A nanobody against a DUF4376 domain-containing protein

The surface this nanobody covers on its target, a DUF4376 domain-containing protein, is built largely from helices and mixes hydrophobic side chains with polar and charged ones. All structures and outcomes here are model predictions, and experiments might show something different.

Target sequence: MIQHREDSIRGMRLERLGIQPPADWNDVEQVRAVKKQEIGAECSAAIYAGVDVGGSHYSLTEHDQTELMAQAQTVKEGAAAVPYHADGELCRMYPAEEFTALAQAATAHVFYHRTYCNHVNAWISRADLAELDSIKYGAELPADLKKSMAAIIAAAGGGDGA

Starting nanobody: QVQLQESGGGLVQAGGSLRLSCAASGTVSSIFQMGWYRQAPGKEREFVATIIFFGSTIYADSVKGRFTISRDNAKNTVYLQMNSLKPEDTAVYYCAVQLISDPGNTYWGQGTQVTVSS

Here is the predicted structure of the unmutated complex.
Amino acid sequence: MIQHREDSIRGMRLERLGIQPPADWNDVEQVRAVKKQEIGAECSAAIYAGVDVGGSHYSLTEHDQTELMAQAQTVKEGAAAVPYHADGELCRMYPAEEFTALAQAATAHVFYHRTYCNHVNAWISRADLAELDSIKYGAELPADLKKSMAAIIAAAGGGDGA
Amino acid sequence: QVQLQESGGGLVQAGGSLRLSCAASGTVSSIFQMGWYRQAPGKEREFVATIIFFGSTIYADSVKGRFTISRDNAKNTVYLQMNSLKPEDTAVYYCAVQLISDPGNTYWGQGTQVTVSS
Repeated sequence: MIQHREDSIRGMRLERLGIQPPADWNDVEQVRAVKKQEIGAECSAAIYAGVDVGGSHYSLTEHDQTELMAQAQTVKEGAAAVPYHADGELCRMYPAEEFTALAQAATAHVFYHRTYCNHVNAWISRADLAELDSIKYGAELPADLKKSMAAIIAAAGGGDGA
Repeated sequence: QVQLQESGGGLVQAGGSLRLSCAASGTVSSIFQMGWYRQAPGKEREFVATIIFFGSTIYADSVKGRFTISRDNAKNTVYLQMNSLKPEDTAVYYCAVQLISDPGNTYWGQGTQVTVSS
């Protein structure tokens, strides 16, 4: 009775996210698949929320990332400045050095969240039903996965995790 | 839908070289990164190398200086040149591709076996 009530509440939350609930909440593989979808959605939201650079905020939706990539390529091709804008601010010319710093911060943000999401997915793949309930986006990874992620972030030159 | 086709694995003596390839096809939007992971028997899958859209390359410490990742954008193909191979490099190597869209998703290849004999 209590488990059916909790499953119904969880199912409604998932459907609001556009995620089909598991047909059997006691089937660990079905629950793992659903948890990966939840974690993936939260990863997307964290990435799209963007970064603060130089006192301004920059969302990183798919469109924003595409525009950022195009302007970064223009800088690589030798442009001294490129047009861009922060959220809520007018478009202006960004000197190449300033824009490169922005692109680097944005890339580090995206890479961090994708790497974290990959490690959470590895955790989900081995977790039993009880442990799956504790896995949420932002949770501290198990020690071996935490070490693995730290090594990847260090290799990227970021050194300092979030 | 992204489909990944890996090739280039095999058996090689320690100190030898291999080149892995992974071609992405299907409904491929803008690619954020293409890379390689590996998994030895009884071990967790571990990061090897990735190349990001801006051309930045990232290598695990265990392969830095010996492996080189590169990309052919016209073919949506990533390559891993593996030199100075060691028995510890023995694993199944998996291609991993992440698109700008749906950033919580990673597309994985079926894997290619690399075996380094001593």

Residues are numbered sequentially along each chain, with no antibody numbering scheme. Each variant is made from and compared with the parent, the best design so far.

What does I58L do in CDR2? It is predicted to weaken binding greatly. Leucine touches the same target residues as isoleucine: F111, A155 and A156. Other contacts shift, and the salt bridge from binder E44 to target R126 disappears, but none of this clearly explains so large a drop. The position of the side chain's branch may matter.

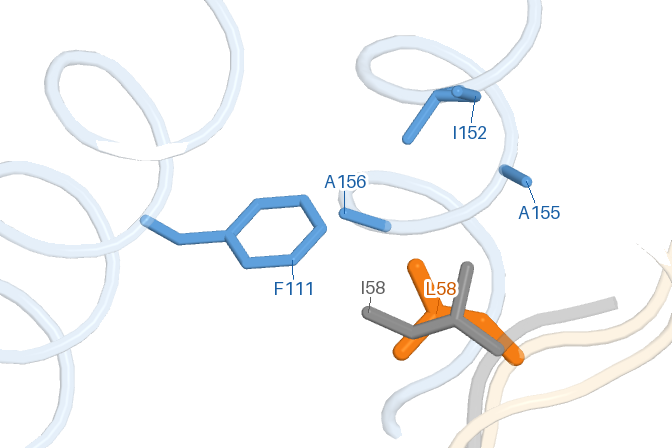
I58L beside target F111, I152, A155 and A156, with the old side chain gray, the new one orange and target residues blue. Each close-up shows one of several predicted models, with close polar atoms joined by dashes; some don't hold up in repeat predictions, and the text doesn't count them.

How does P103H fare in CDR3? It ranks about level with the parent and is not kept. Proline lies against target S44, I47 and Y48, and its backbone hydrogen-bonds to target R114. Histidine keeps that packing and trades the backbone bond for contact with R114 and a hydrogen bond to S44, perhaps an even exchange. Binder E44 loses its salt bridge here too, which suggests that it is dispensable.

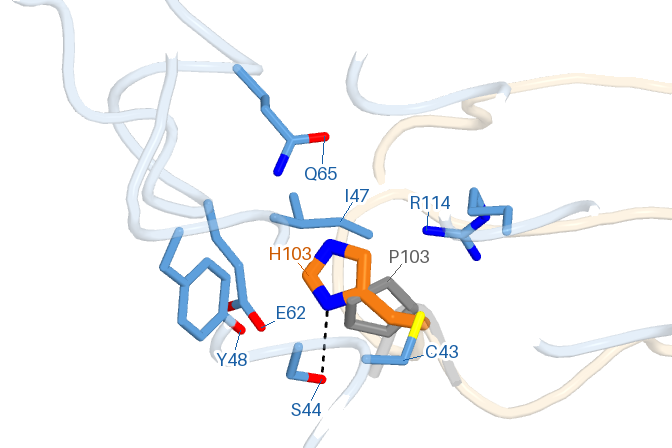
P103H with target S44, I47, Y48 and R114.

What about D102Y, one step back along CDR3? Computed binding goes down sharply. The aspartate only grazes target S44, Y48 and E62, yet with tyrosine the nanobody takes a different pose, the ring just brushing target H113. A residue with little direct contact may still help set a loop's shape.

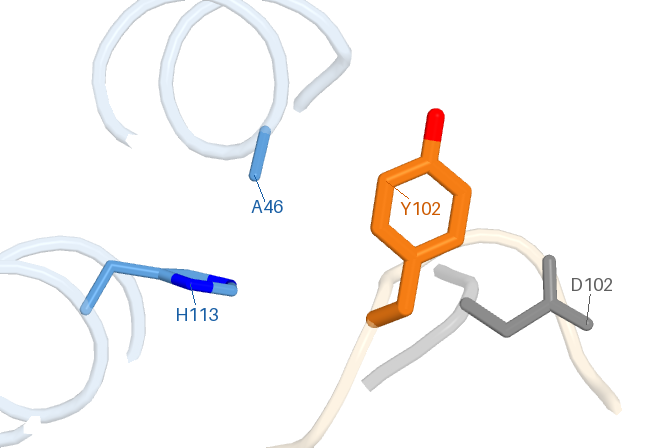
D102Y near target A46 and H113, with the parent laid onto the variant's pose.

What follows from F54Y in CDR2? The variant ranks far worse. Phenylalanine sits against target M69, A72 and A103, with a backbone hydrogen bond to target K76. Tyrosine yields no reliable pose, so its contacts are unknown. Its hydroxyl may be hard to accommodate among these nonpolar side chains.

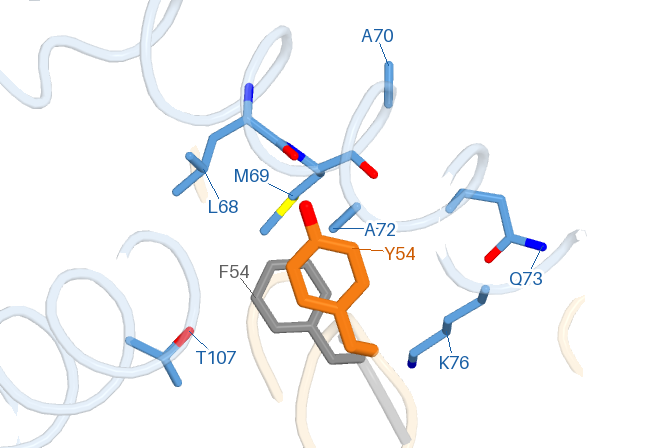
F54Y laid onto the parent's pose, near target L68, M69, A72 and K76.

How does D102H compare with the parent? It is predicted to weaken binding. The aspartate's light contacts are gone, histidine finds no lasting partner on the target, and the pose changes again. Both rings tried here remove a small, negatively charged side chain, so either size or charge could be responsible.

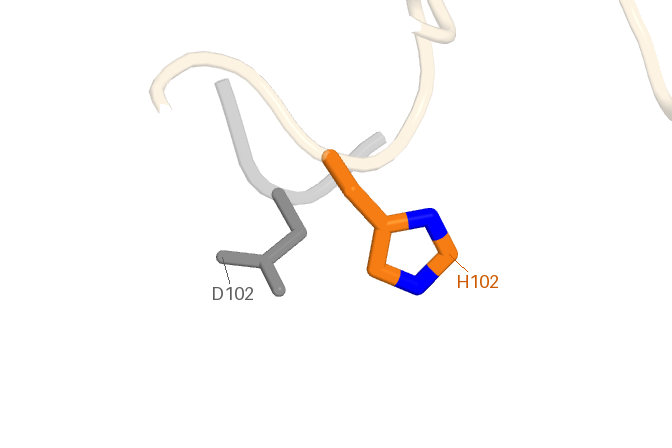
D102H with the parent laid onto the variant's pose and no target residue near enough to draw.

What happens with P103W in CDR3? Computed binding falls steeply, and no dependable pose emerges. Tryptophan may be too bulky for the place proline fills beside target S44, I47 and Y48, although the smaller histidine ring fits there.

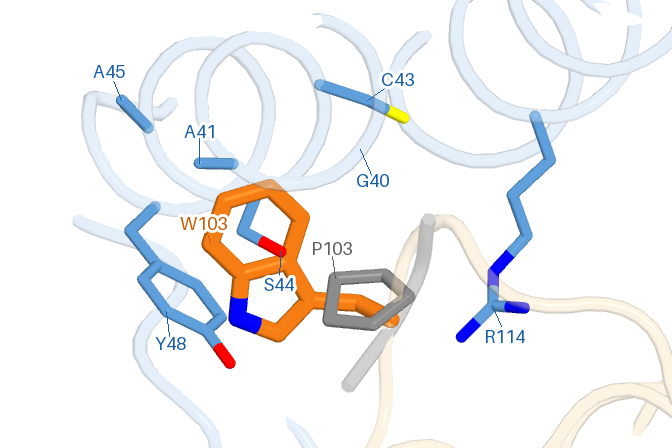
P103W laid onto the parent's pose, near target C43, S44, Y48 and R114.

What does F32L/I100K do across CDR1 and CDR3? The pair ranks worse. In the parent, binder F32 rests on target V110 and R114, and binder I100 on target E62, Q65 and M69. The nanobody now sits differently, with leucine on target A105 and lysine on target Y112. Lysine might seem a natural partner for E62, but that pairing does not appear. Either mutation could be behind the move.

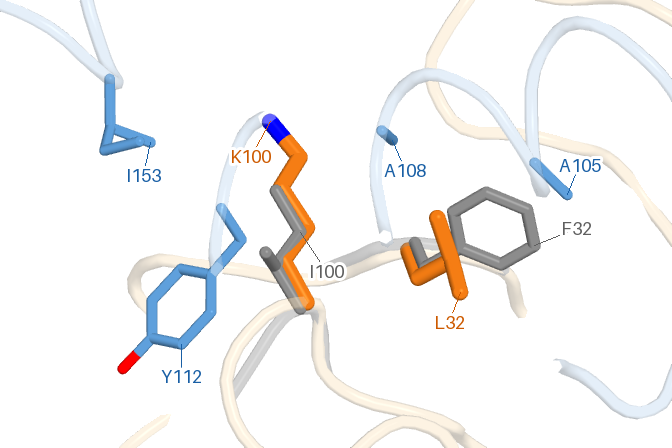
F32L/I100K near target A105, A108 and Y112, with the parent laid onto the variant's pose.

How does I100Q/P103E in CDR3 turn out? It is predicted to weaken binding by a wide margin. Glutamine hydrogen-bonds to target T66 and, through its backbone, to target R114, but gives up isoleucine's packing. Glutamate touches target G40 in place of proline's contacts with target S44, I47, Y48 and R114. Binder Q98 also loses its hydrogen bond to R114. The new polar contacts seem a poor trade, though the two mutations cannot be judged separately.

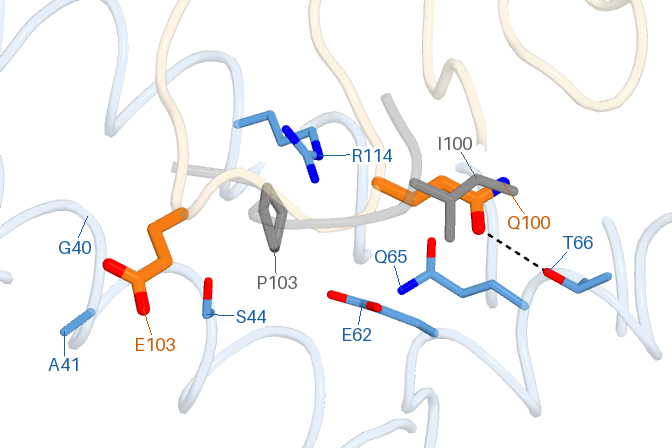
I100Q/P103E with target G40, S44, E62, T66 and R114.

And P103L on its own? It ranks far worse, with no trustworthy pose. Leucine is hydrophobic, but that is evidently not enough beside target I47 and Y48. Since histidine is tolerated, proline's rigidity cannot be the whole explanation either; the particular shape of the side chain may count.

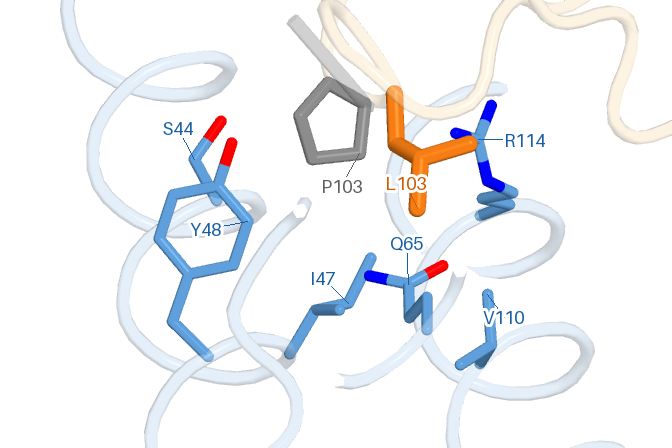
P103L laid onto the parent's pose, near target S44, I47, Y48 and R114.

What comes of I100D/S101V in CDR3? Computed binding goes down heavily, and the nanobody cannot be placed with confidence. In the parent, binder I100 lies against target E62, Q65 and M69, while binder S101 just reaches E62. An aspartate could be repelled by that glutamate, but the valine may also contribute.

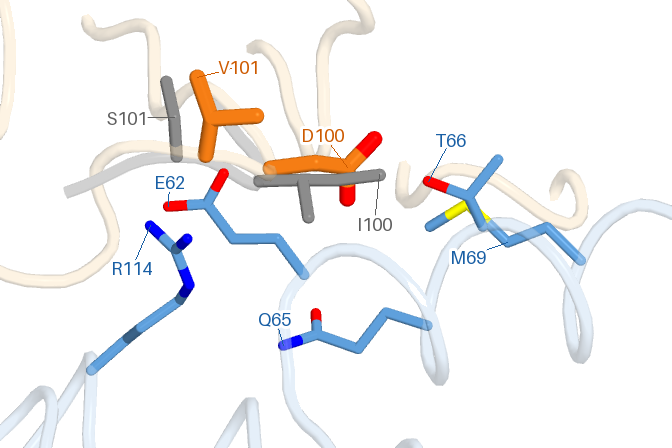
I100D/S101V laid onto the parent's pose, near target E62, Q65 and M69.

Where does F53I/D102N, in CDR2 and CDR3, lead? It ranks far below the parent. The pose changes: isoleucine skims target A108, whereas phenylalanine lay on target M69, and asparagine makes no stable contact. Asparagine is about the size of aspartate, which hints that the charge at binder position 102 matters, but the accompanying mutation leaves this open.

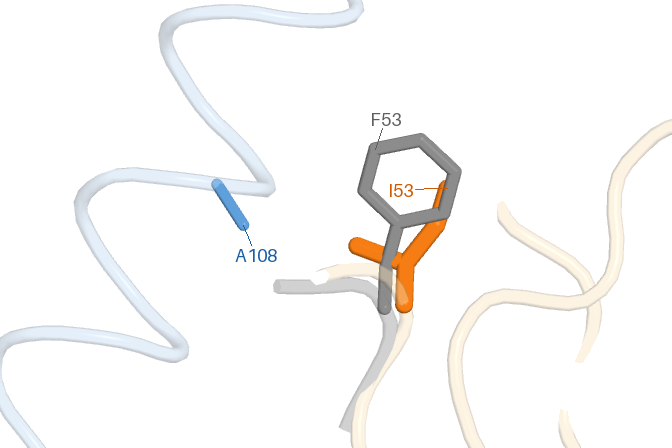
F53I from F53I/D102N near target A108, with the parent laid onto the variant's pose.

What is the effect of F32W/G104A, in CDR1 and CDR3? Computed binding is essentially unchanged, and the parent stays. Tryptophan keeps phenylalanine's contacts with target V110 and R114 and extends to target Q65, L68 and M69. Alanine settles on target G40 and C43, which glycine only brushed. However, binder I52 leaves target F111 and binder F54 leaves target M69, so the gains may be offset in CDR2.

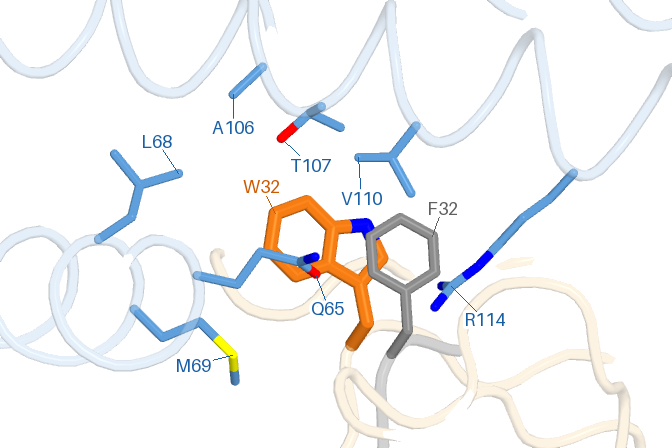
F32W from F32W/G104A, with target Q65, L68, M69, V110 and R114.

What does Q98N do near the start of CDR3? It is predicted to strengthen binding, and the variant becomes the parent. Glutamine both hydrogen-bonds to target R114 and packs against it; asparagine, one methylene shorter, only packs. Losing a hydrogen bond does not explain a gain, though the shorter amide may fit more easily beside the arginine.

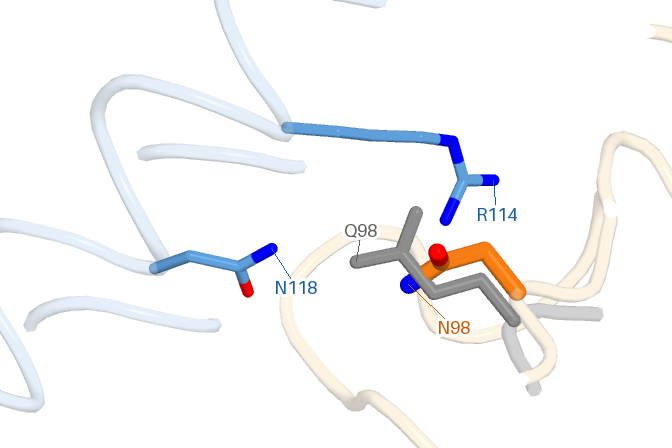
Q98N with target R114 and N118.

How does T57S/I100T, in CDR2 and CDR3, fare on this parent? It ranks better, and both mutations are carried forward. Neither residue at binder position 57 holds a steady contact. At position 100, threonine keeps isoleucine's packing on target E62 and Q65, lets go of target M69 and adds a backbone hydrogen bond to target Y48. Small, polar and still beta-branched, it plausibly suits these polar neighbors, though neither mutation is tested alone. Other packing is rearranged: binder F47, I52 and F54 gain target F111, V110 and Q65 respectively, while binder F32, Q33 and F54 lose target R114, F111 and A72.

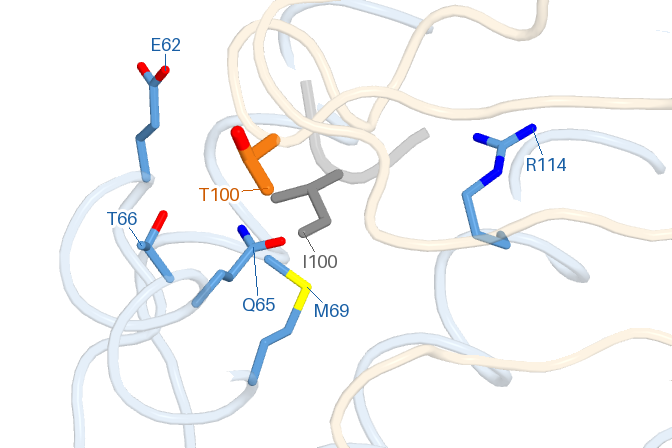
I100T from T57S/I100T, with target E62, Q65, M69 and R114.

What about F32M/F53I, in CDR1 and CDR2? Computed binding goes up, making this the new parent. Where binder F32 touched only target V110, methionine also reaches target I47, Q65 and R114, perhaps because its flexible chain can follow the surface. Isoleucine keeps phenylalanine's contact with target M69, and a backbone hydrogen bond to R114 passes from binder G104 to P103. The credit belongs to the pair. F53I's presence here points toward D102N as the earlier problem, although the parent has changed since then.

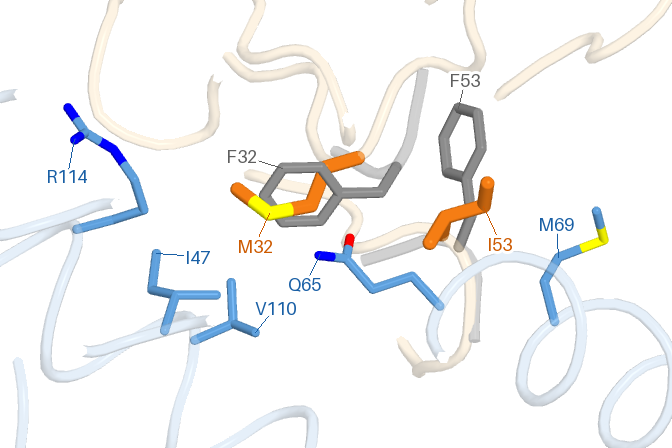
F32M/F53I with target I47, Q65, M69, V110 and R114.

What does S56K/D102Y do in CDR2 and CDR3? It is predicted to weaken binding severely and is not kept. In this parent, binder S56 has no consistent contact and binder D102 hydrogen-bonds to target S44. The variant loses that bond and adopts another pose, with tyrosine on target A45, A46 and A49 and lysine grazing target Q104. This echoes D102Y alone, though lysine's share is unknown.

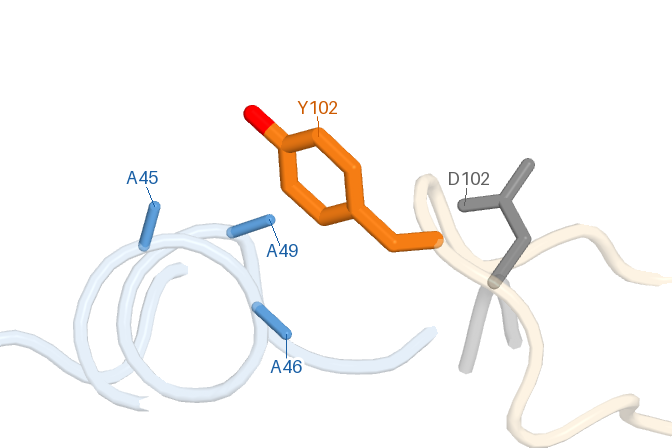
D102Y from S56K/D102Y near target A45, A46 and A49, with the parent laid onto the variant's pose.

The best design overall carries F32M/F53I/T57S/Q98N/I100T. It ranks far better than the start, and its interface is predicted with confidence.

Final nanobody: QVQLQESGGGLVQAGGSLRLSCAASGTVSSIMQMGWYRQAPGKEREFVATIIIFGSSIYADSVKGRFTISRDNAKNTVYLQMNSLKPEDTAVYYCAVNLTSDPGNTYWGQGTQVTVSS

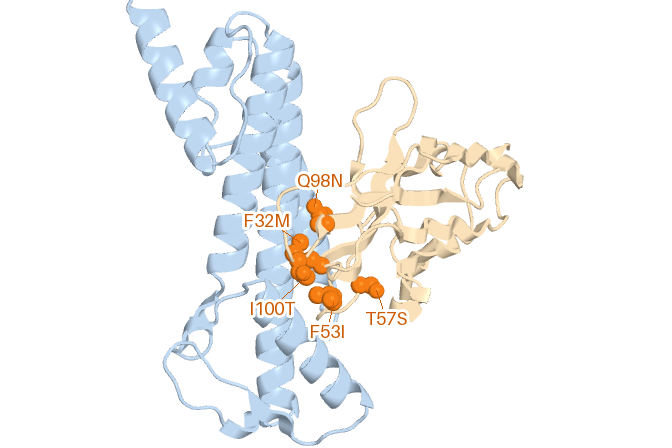
The final complex, with the target pale blue, the nanobody pale orange and side chains that differ from the start as orange spheres.

So what does this target want from a binder? The predictions favor hydrophobic cover for its L68, M69, V110, F111, I152 and A156, supplied by binder F47, I52, I53, F54 and I58. Flexible M32 reaches across target I47, Q65, V110 and R114. In CDR3 they favor compact residues: N98 against target R114, T100 beside target E62 and Q65, D102 hydrogen-bonded to target S44, and P103 on target I47 and Y48, where histidine is also tolerated. The loop's backbone adds hydrogen bonds to target S44, Y48 and R114, while framework Y37 and K64 bond to target N118 and the backbone of A155.

The predictions argue against replacing binder D102, putting tryptophan or leucine at 103, and even the modest-looking F54Y and I58L. Lysine, glutamine and aspartate at binder position 100 are also suspect, although each appears only alongside another mutation.